Reading a nanobody interface, one edit at a time

A proline is the most distinctive residue of this site: the last of three in a row, in a loop that continues into a leucine. Proline stiffens a chain and has no backbone NH to donate, so such a stretch offers a partner mainly nonpolar rings and carbonyl oxygens. A second short loop and neighbouring helices complete the site. The target is a conserved crenarchaeal protein from the TACK group, and the sequence shown may be one domain of it.

Target sequence: MQSTGEQLKDRIAGWLAGAGFIVVSFQGPLPSNAEWGLLVSTPPPLQVKLRVMGLRGGAVTLGIGVNISEHHRKLIEGLSIEERVRLTASMLEKLLMLCPYCRVALQGSLGSPVGIIAEIYIDGAEATKQRIVDDAARLVNIFLLINSILWKRFPATSPERSGTATPSSFM

Starting nanobody: QLQLVESGGGLVQAGGSLRLSCTASGSALIMGWFRQGPGKEREFVAYIGVFDDGSYYADSVKGRFTISRDNAKNTLYLQMNSLKSEDTAVYYCAALTYSSSHWNTVWGKGTRVTVSS

Here is the predicted structure of the unmutated complex.
Amino acid sequence: MQSTGEQLKDRIAGWLAGAGFIVVSFQGPLPSNAEWGLLVSTPPPLQVKLRVMGLRGGAVTLGIGVNISEHHRKLIEGLSIEERVRLTASMLEKLLMLCPYCRVALQGSLGSPVGIIAEIYIDGAEATKQRIVDDAARLVNIFLLINSILWKRFPATSPERSGTATPSSFM
Amino acid sequence: QLQLVESGGGLVQAGGSLRLSCTASGSALIMGWFRQGPGKEREFVAYIGVFDDGSYYADSVKGRFTISRDNAKNTLYLQMNSLKSEDTAVYYCAALTYSSSHWNTVWGKGTRVTVSS
């Protein structure tokens, strides 16, 4: 007999797998407010990773962490403080335009950004197949948006330079 | 539906250069290269971002390989310079598609690259 939380976990895992994501159960320690977790990634060639958590009380969260690569952080350090703040604020602004209901946290500061965390909170009664699959895709689009902004600001100009960027997502 | 055809593989001496091409039968937002050496698992080489503005590389090829694309021709390129014997592999083109709320990876059949000393 499965608990209500395990039934929801299995449904969500099945929906995401059916949508082409690679889904595995999170096997490590969970945050104190979580009952279960899933690690979710896009298939090749893109390797964006998301986390899905079932919370005490039946809510579900979907989350992504977008690290700013060492390459881009070094380029940002070459900008004036005003330019750094403008770039960071632009990333946050466009993220909120793409996902106005996301909970967003900046890692670092406006003048020295390290990463961006975006999270979507869904009440368990609202956790439908369409909602879960669409919000997972939205988080992938946030990763792509942030990296597009960085690459547009700092275009690859030669083969030597283009070989230094490493994309990542936190999960 | 989407088809990927690689070309440009061959035999090349160490230190040499080679350019691979991958022609797609339609548009794909995200494309990349993977390779599989003798007796090894398939490994990531490079991919190019959604807007053709950025490129991402495995550490083993950084500074030597360059990925690019020509969206008008639906063609992905991999320029390989300073080739080493370790680069000997079958190189595969890959594309990620998203339609009807479904992610799919499409693979090409591969093109062989042999680097001799």

All structures and changes in binding described here are computed predictions, and none has been measured. Numbering runs sequentially along each chain and follows no antibody scheme.

In the starting model, the binder's Ile30, Phe34, Tyr47, Leu96, Thr105 and Trp107 gather around the target's Pro43, Pro44, Pro45 and Leu46. The binder's His102 and Trp103 hydrogen-bond to the target backbone at Gly18 and Ala19, while its Tyr98 rests on the target's Ala137. Each candidate is made by editing the best binder so far, called the baseline, and is compared with it.

G49R/S55T is predicted to improve binding by a wide margin. The binder's Gly49 has no steady contact, whereas the long arginine side chain reaches Asn147 on a target helix. Position 55 only grazes the target, as serine or as threonine. Nearby contacts rearrange: the binder's Asp52 settles against the target's Ser148 and Trp151, its Asp53 leaves that tryptophan, and its Tyr56 gives up a hydrogen bond to Asn147. The binder's Tyr47 also trades the target's Pro167 for Pro45. Better engagement of the helix may explain the gain, although neither edit is tested alone. The pair is carried forward as the baseline.

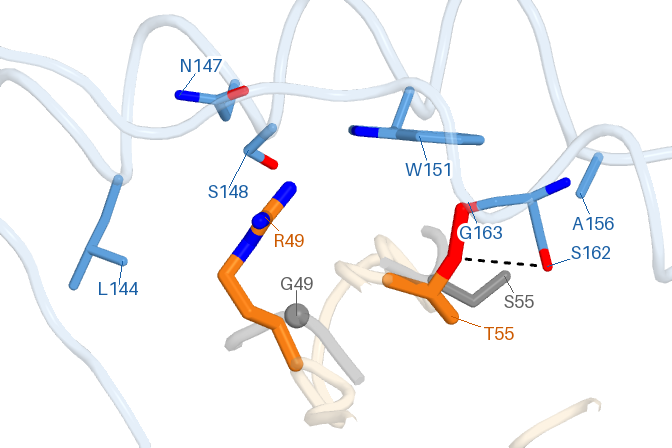
G49R/S55T, with old side chains in gray, new ones in orange, and target residues including Asn147, Ser148 and Trp151 in blue. The close-ups each come from a single predicted structure, whose polar contacts are dashed; the text counts only contacts that most of the models share.

The model suggests that T105V leaves affinity for the target far lower than before. The binder's Thr105 lies against the target's Pro44 and hydrogen-bonds to its backbone; with valine, the binder cannot be placed reliably. Valine has nearly the shape of threonine but carries a methyl in place of the hydroxyl, so the likely cause is a missing hydrogen bond. Thr105 stays.

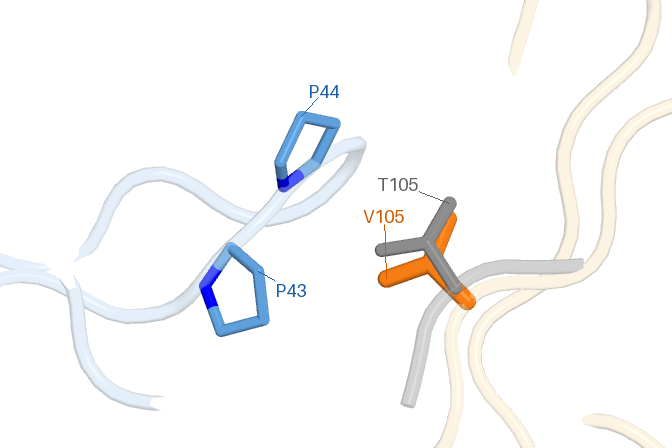
T105V laid onto the baseline pose, beside the target's Pro43 and Pro44.

When R49Y/T55R is introduced into the baseline, predicted binding declines sharply. The binder's Tyr49 meets the target's Leu144 instead of Asn147, and its Arg55 merely brushes the target's Trp151. A rigid ring may be a poor substitute for a flexible, polar arginine beside an asparagine, but the added bulk and charge at position 55 could also contribute. Neither edit is kept.

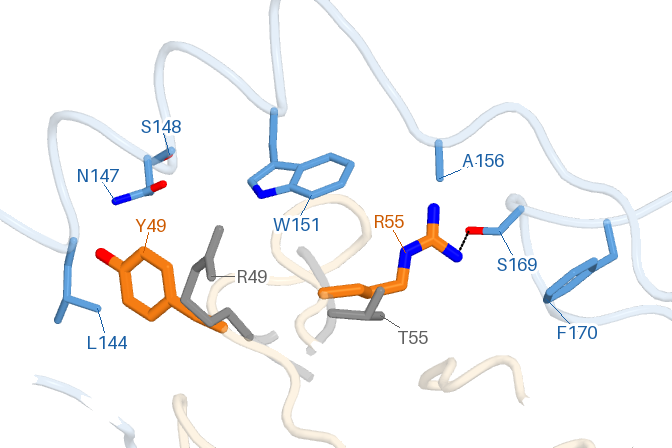
R49Y/T55R, with target residues including Leu144, Asn147 and Trp151.

D52N is expected to impair binding severely. In the baseline, the binder's Asp52 hydrogen-bonds to the backbone of the target's Ser148 and sits against Ser148, Trp151 and Lys152. Asparagine retains only the tryptophan contact, and the binder's Thr66 also parts from the target's Pro159. Because aspartate and asparagine are almost the same size, the result points to hydrogen-bonding pattern or to charge, which could matter next to a lysine. The baseline keeps its aspartate.

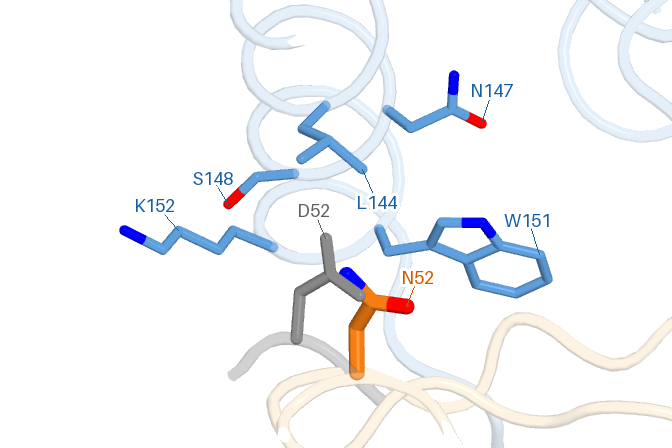
D52N, with target residues including Ser148, Trp151 and Lys152.

According to the model, Y98L leaves affinity much lower than before. The binder's Tyr98 covers the target's Ala137, whose small side chain leaves room for a flat ring to lie close to the helix. With leucine, no dependable bound arrangement emerges. Leucine is hydrophobic too, but it is shorter and branched, and may be unable to cover the same surface. The edit is set aside.

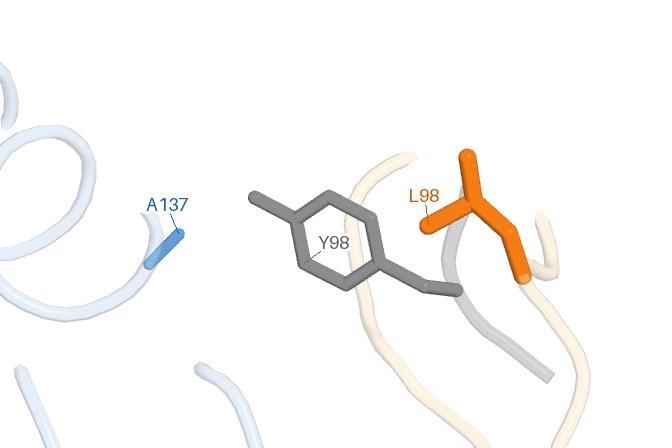
Y98L laid onto the baseline pose, next to the target's Ala137.

When Y98M enters the baseline, computed binding falls steeply. Again the tyrosine that meets the target's Ala137 is removed, and again the binder's placement becomes uncertain. Methionine is longer and more flexible than leucine, so an adaptable nonpolar chain seems insufficient. These variants do not tell us whether the ring, the hydroxyl or both are needed. Tyr98 remains.

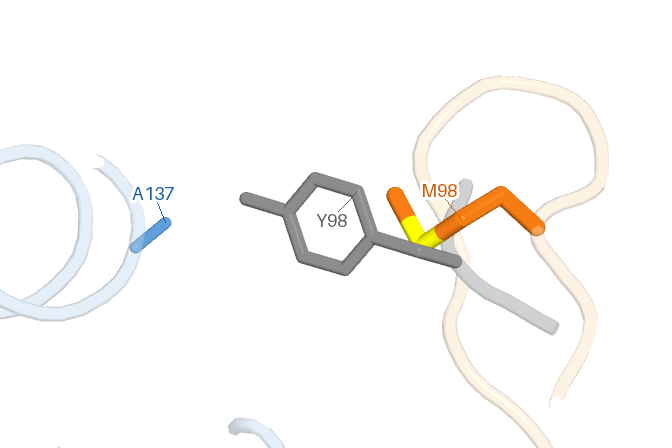
Y98M superimposed on the baseline pose, with the target's Ala137.

I30V is predicted to improve binding. In the baseline, the binder's Ile30 contacts the target's Leu46, while valine, smaller by one carbon, contacts both Pro45 and Leu46. Elsewhere the binder's Trp103 gains the target's Ala137, and its Thr66 loses the target's Pro159. Isoleucine also reaches Pro45 in the starting model, so that contact is not unique to valine; the smaller side chain may simply let the binder seat more comfortably. This candidate becomes the baseline, which now carries I30V/G49R/S55T.

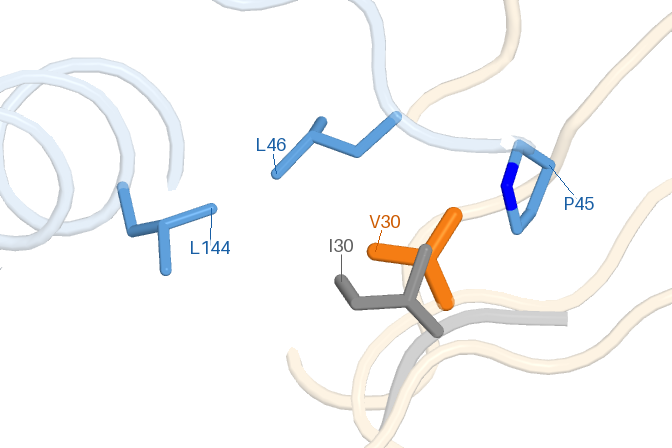
I30V, with the target's Pro45, Leu46 and Leu144.

The model suggests that G32S/A94L leaves affinity far below that of the baseline. The binder's Gly32 and Ala94 both lie just within reach of the target's Pro45, and with both enlarged the model finds no convincing complex. Small residues can matter for the room they leave, and these may make space for the proline or for the nanobody's own core. The effects of the two edits cannot be separated, and both are dropped.

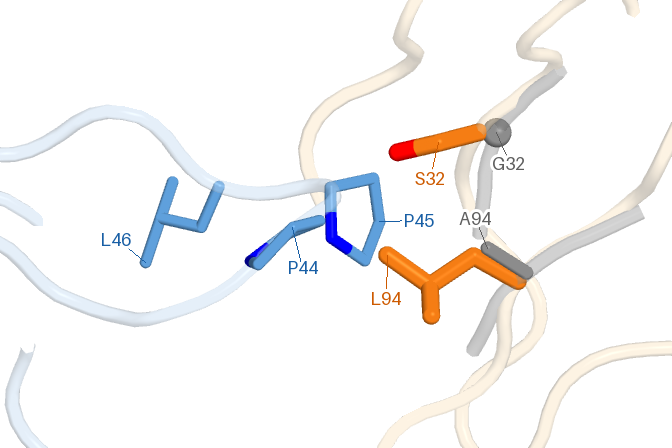
G32S/A94L laid onto the baseline pose, near the target's Pro44, Pro45 and Leu46.

With L96M in the baseline, binding is expected to decline greatly. The binder's Leu96 spans the target's Pro43 and Leu46, but methionine holds only Leu46. The binder's Tyr98 and Trp103 both lose the target's Ala137, although its Phe51 picks up the target's Leu144. Leucine's branched tip may brace the proline loop in a way that also positions the neighbouring aromatic residues. Leu96 is retained.

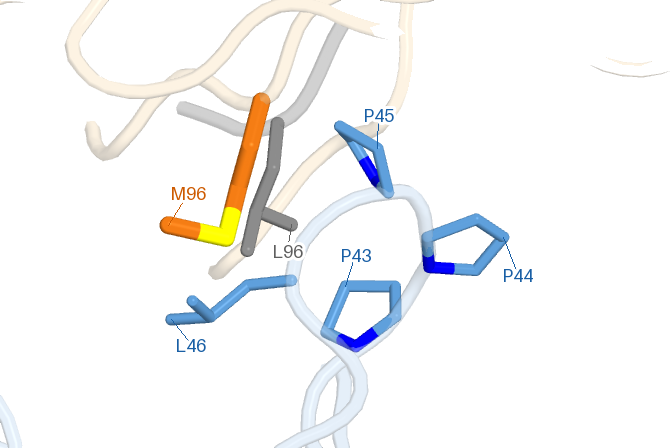
L96M, with the target's Pro43, Pro44, Pro45 and Leu46.

Y47I is predicted to impair binding. The binder's Tyr47 lies against the target's Pro45 and Leu46, whereas isoleucine keeps Pro45 and exchanges Leu46 for Pro167. The pose shifts, bringing the binder's Tyr57 onto the target's Gly163 and its Leu96 onto Pro45. These new contacts apparently do not replace what the broad ring provides at the loop, and the baseline is unchanged.

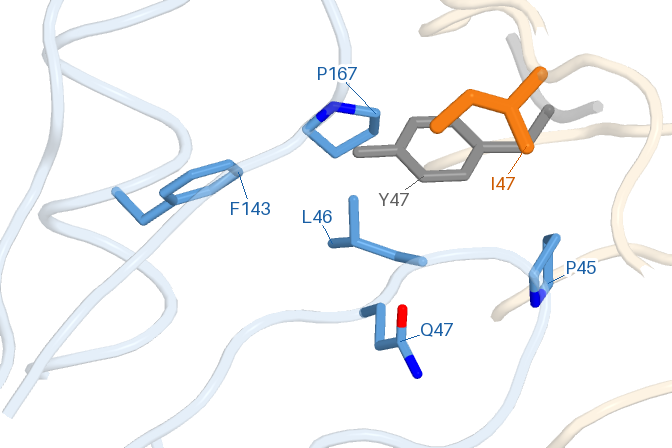
Y47I, with target residues including Pro45, Leu46 and Pro167.

The model indicates that V30F/Y98F leaves affinity much lower than before. The binder's Phe30 keeps the target's Leu46 and reaches Leu144 but loses Pro45, while its Phe98 makes no lasting contact. The binder moves, its Asp52 loses the hydrogen bond to the target's Ser148, and its Trp103 leaves the target's Ala137. Crowding at position 30, the missing hydroxyl at position 98, or both could be responsible. Neither edit is carried forward.

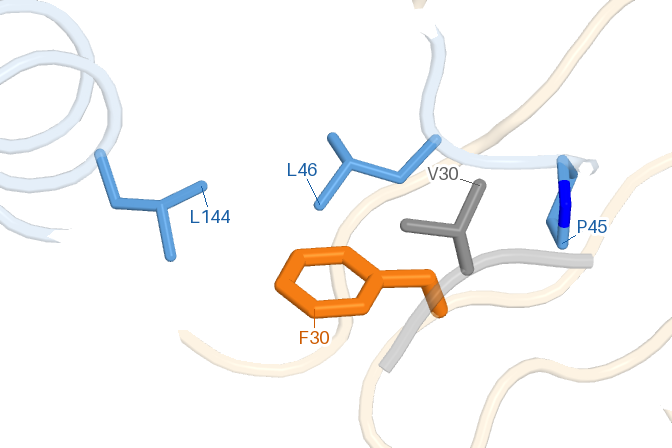
V30F, with the target's Pro45, Leu46 and Leu144.

When A95Y is introduced, modelled binding drops sharply. Binder position 95 only skims the target's Pro45 with either side chain, so the direct contacts do not explain the result. The pose does shift, perhaps because the nanobody has to accommodate a large ring where it had a methyl group. Ala95 stays.

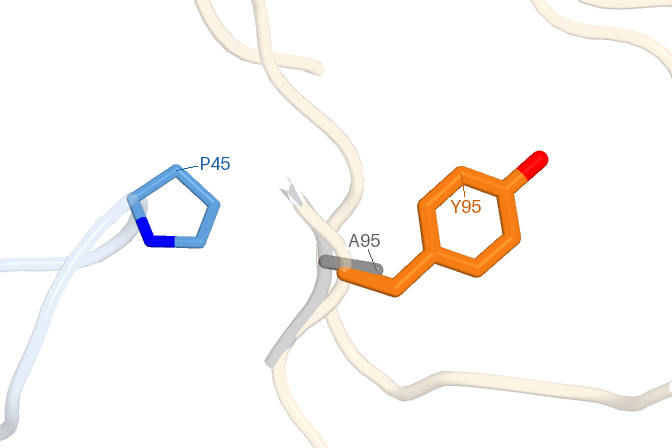
A95Y, with the target's Pro45.

G32Y/Y98W is expected to weaken binding a great deal. The binder's Tyr32 presses on the target's Pro45, which glycine scarcely reaches, and its Trp98 extends beyond the target's Ala137 to Ala19, Phe21 and Val133. These contacts belong to a different pose, however. Large side chains can touch more of a target while displacing a better overall arrangement, and either edit may do so here. The pair is discarded.

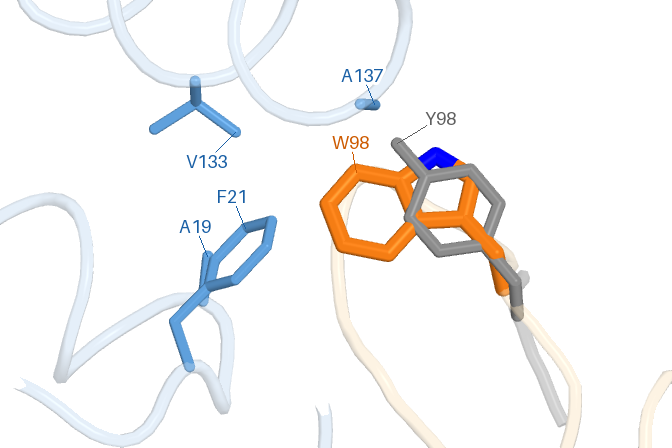
Y98W, with the target's Ala19, Phe21, Val133 and Ala137.

The model suggests that Y47V leaves affinity lower than before. Valine keeps the target's Pro45 but loses Leu46. The binder's Thr55 gains a hydrogen bond to the backbone of the target's Gly163, and its Thr66 and Leu96 meet the target's Pro159 and Pro45, respectively. Isoleucine and valine thus both give up Leu46 and fare worse despite gains elsewhere, which suggests that tyrosine's reach across the loop matters. Tyr47 is kept.

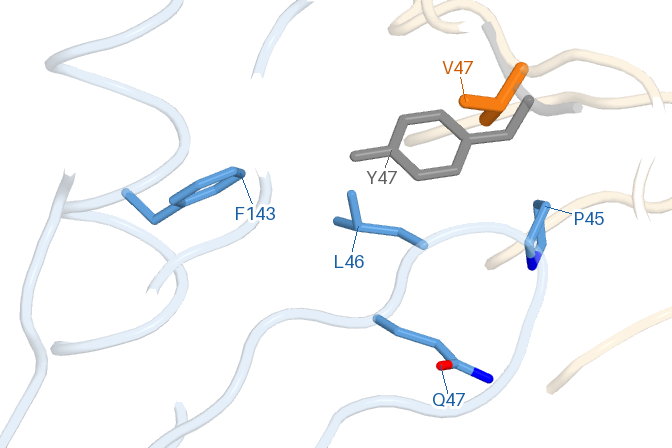
Y47V, with the target's Pro45, Leu46, Gln47 and Phe143.

When G32L is placed in the baseline, predicted binding declines steeply. The binder's Gly32 sits at the edge of the target's Pro45, and with leucine there the model cannot settle on a pose. This edit comes alone, so it supports the inference that position 32 has little room for a side chain, in keeping with the paired candidates that carry serine or tyrosine there. The glycine stays.

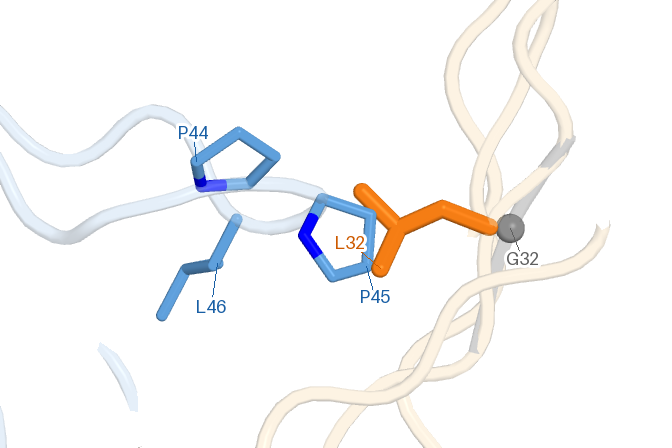
G32L laid onto the baseline pose, beside the target's Pro44, Pro45 and Leu46.

R49Y/S101I is predicted to impair binding greatly. In the current baseline, the binder's Arg49 both touches and hydrogen-bonds to the target's Asn147; tyrosine again goes to Leu144 instead. The binder's Ile101 makes firmer contact with the target's Val133 than serine does. The pose shifts, with the binder's Tyr56 gaining a hydrogen bond to the target's Trp151 and its Trp103 losing the target's Gly20. Both candidates containing R49Y do poorly, which casts suspicion on that edit without isolating it. Neither edit is adopted.

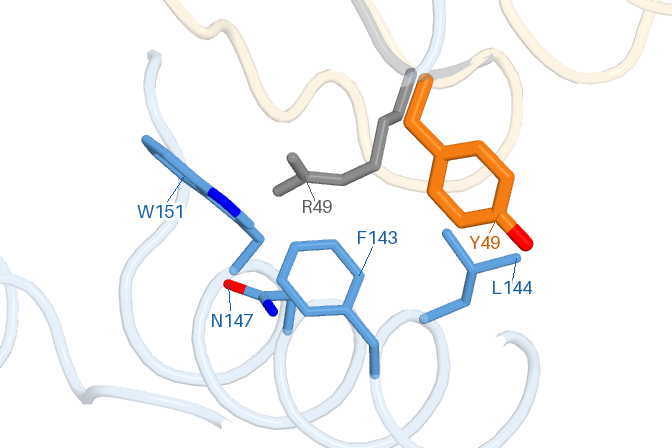
R49Y, with the target's Phe143, Leu144, Asn147 and Trp151.

The best design overall carries I30V/G49R/S55T. It is predicted to bind far better than the starting nanobody, and its interface is modelled with confidence.

Final nanobody: QLQLVESGGGLVQAGGSLRLSCTASGSALVMGWFRQGPGKEREFVAYIRVFDDGTYYADSVKGRFTISRDNAKNTLYLQMNSLKSEDTAVYYCAALTYSSSHWNTVWGKGTRVTVSS

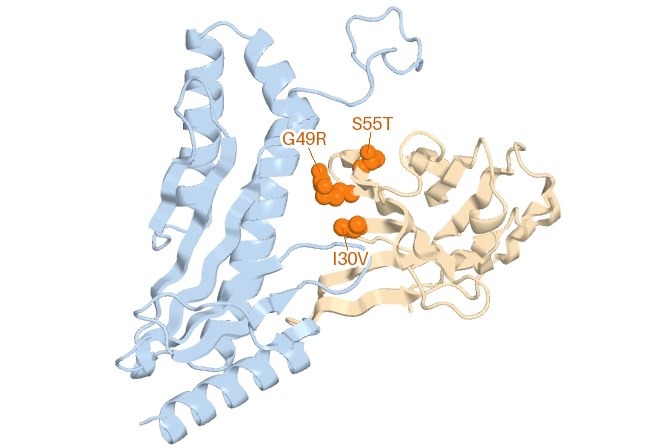
The whole final complex, with the target in pale blue, the binder in pale orange, and the side chains changed by I30V/G49R/S55T as orange spheres.

The predictions favor a binder that fits closely around the target's loop from Pro43 to Leu46. On the binder, that means a compact valine at 30, a broad tyrosine at 47, a branched leucine at 96 and a threonine at 105 whose hydroxyl can bond to the loop's backbone. The binder's Phe34 and Trp107 also line this loop, and its His102 and Trp103 hold the target backbone at Gly18 and Ala19, although no candidate tests these residues.

Along the target's helices, the predictions favor the binder's Tyr98 against Ala137, its Asp52 against Ser148 and Trp151, and its Arg49, introduced together with Thr55, against Asn147. They disfavor added bulk at binder positions 32 and 95, and possibly at 30 and 94, as well as aliphatic replacements for the tyrosines at 47 and 98. They also disfavor swaps at 52 and 105 that preserve shape but change the polar chemistry.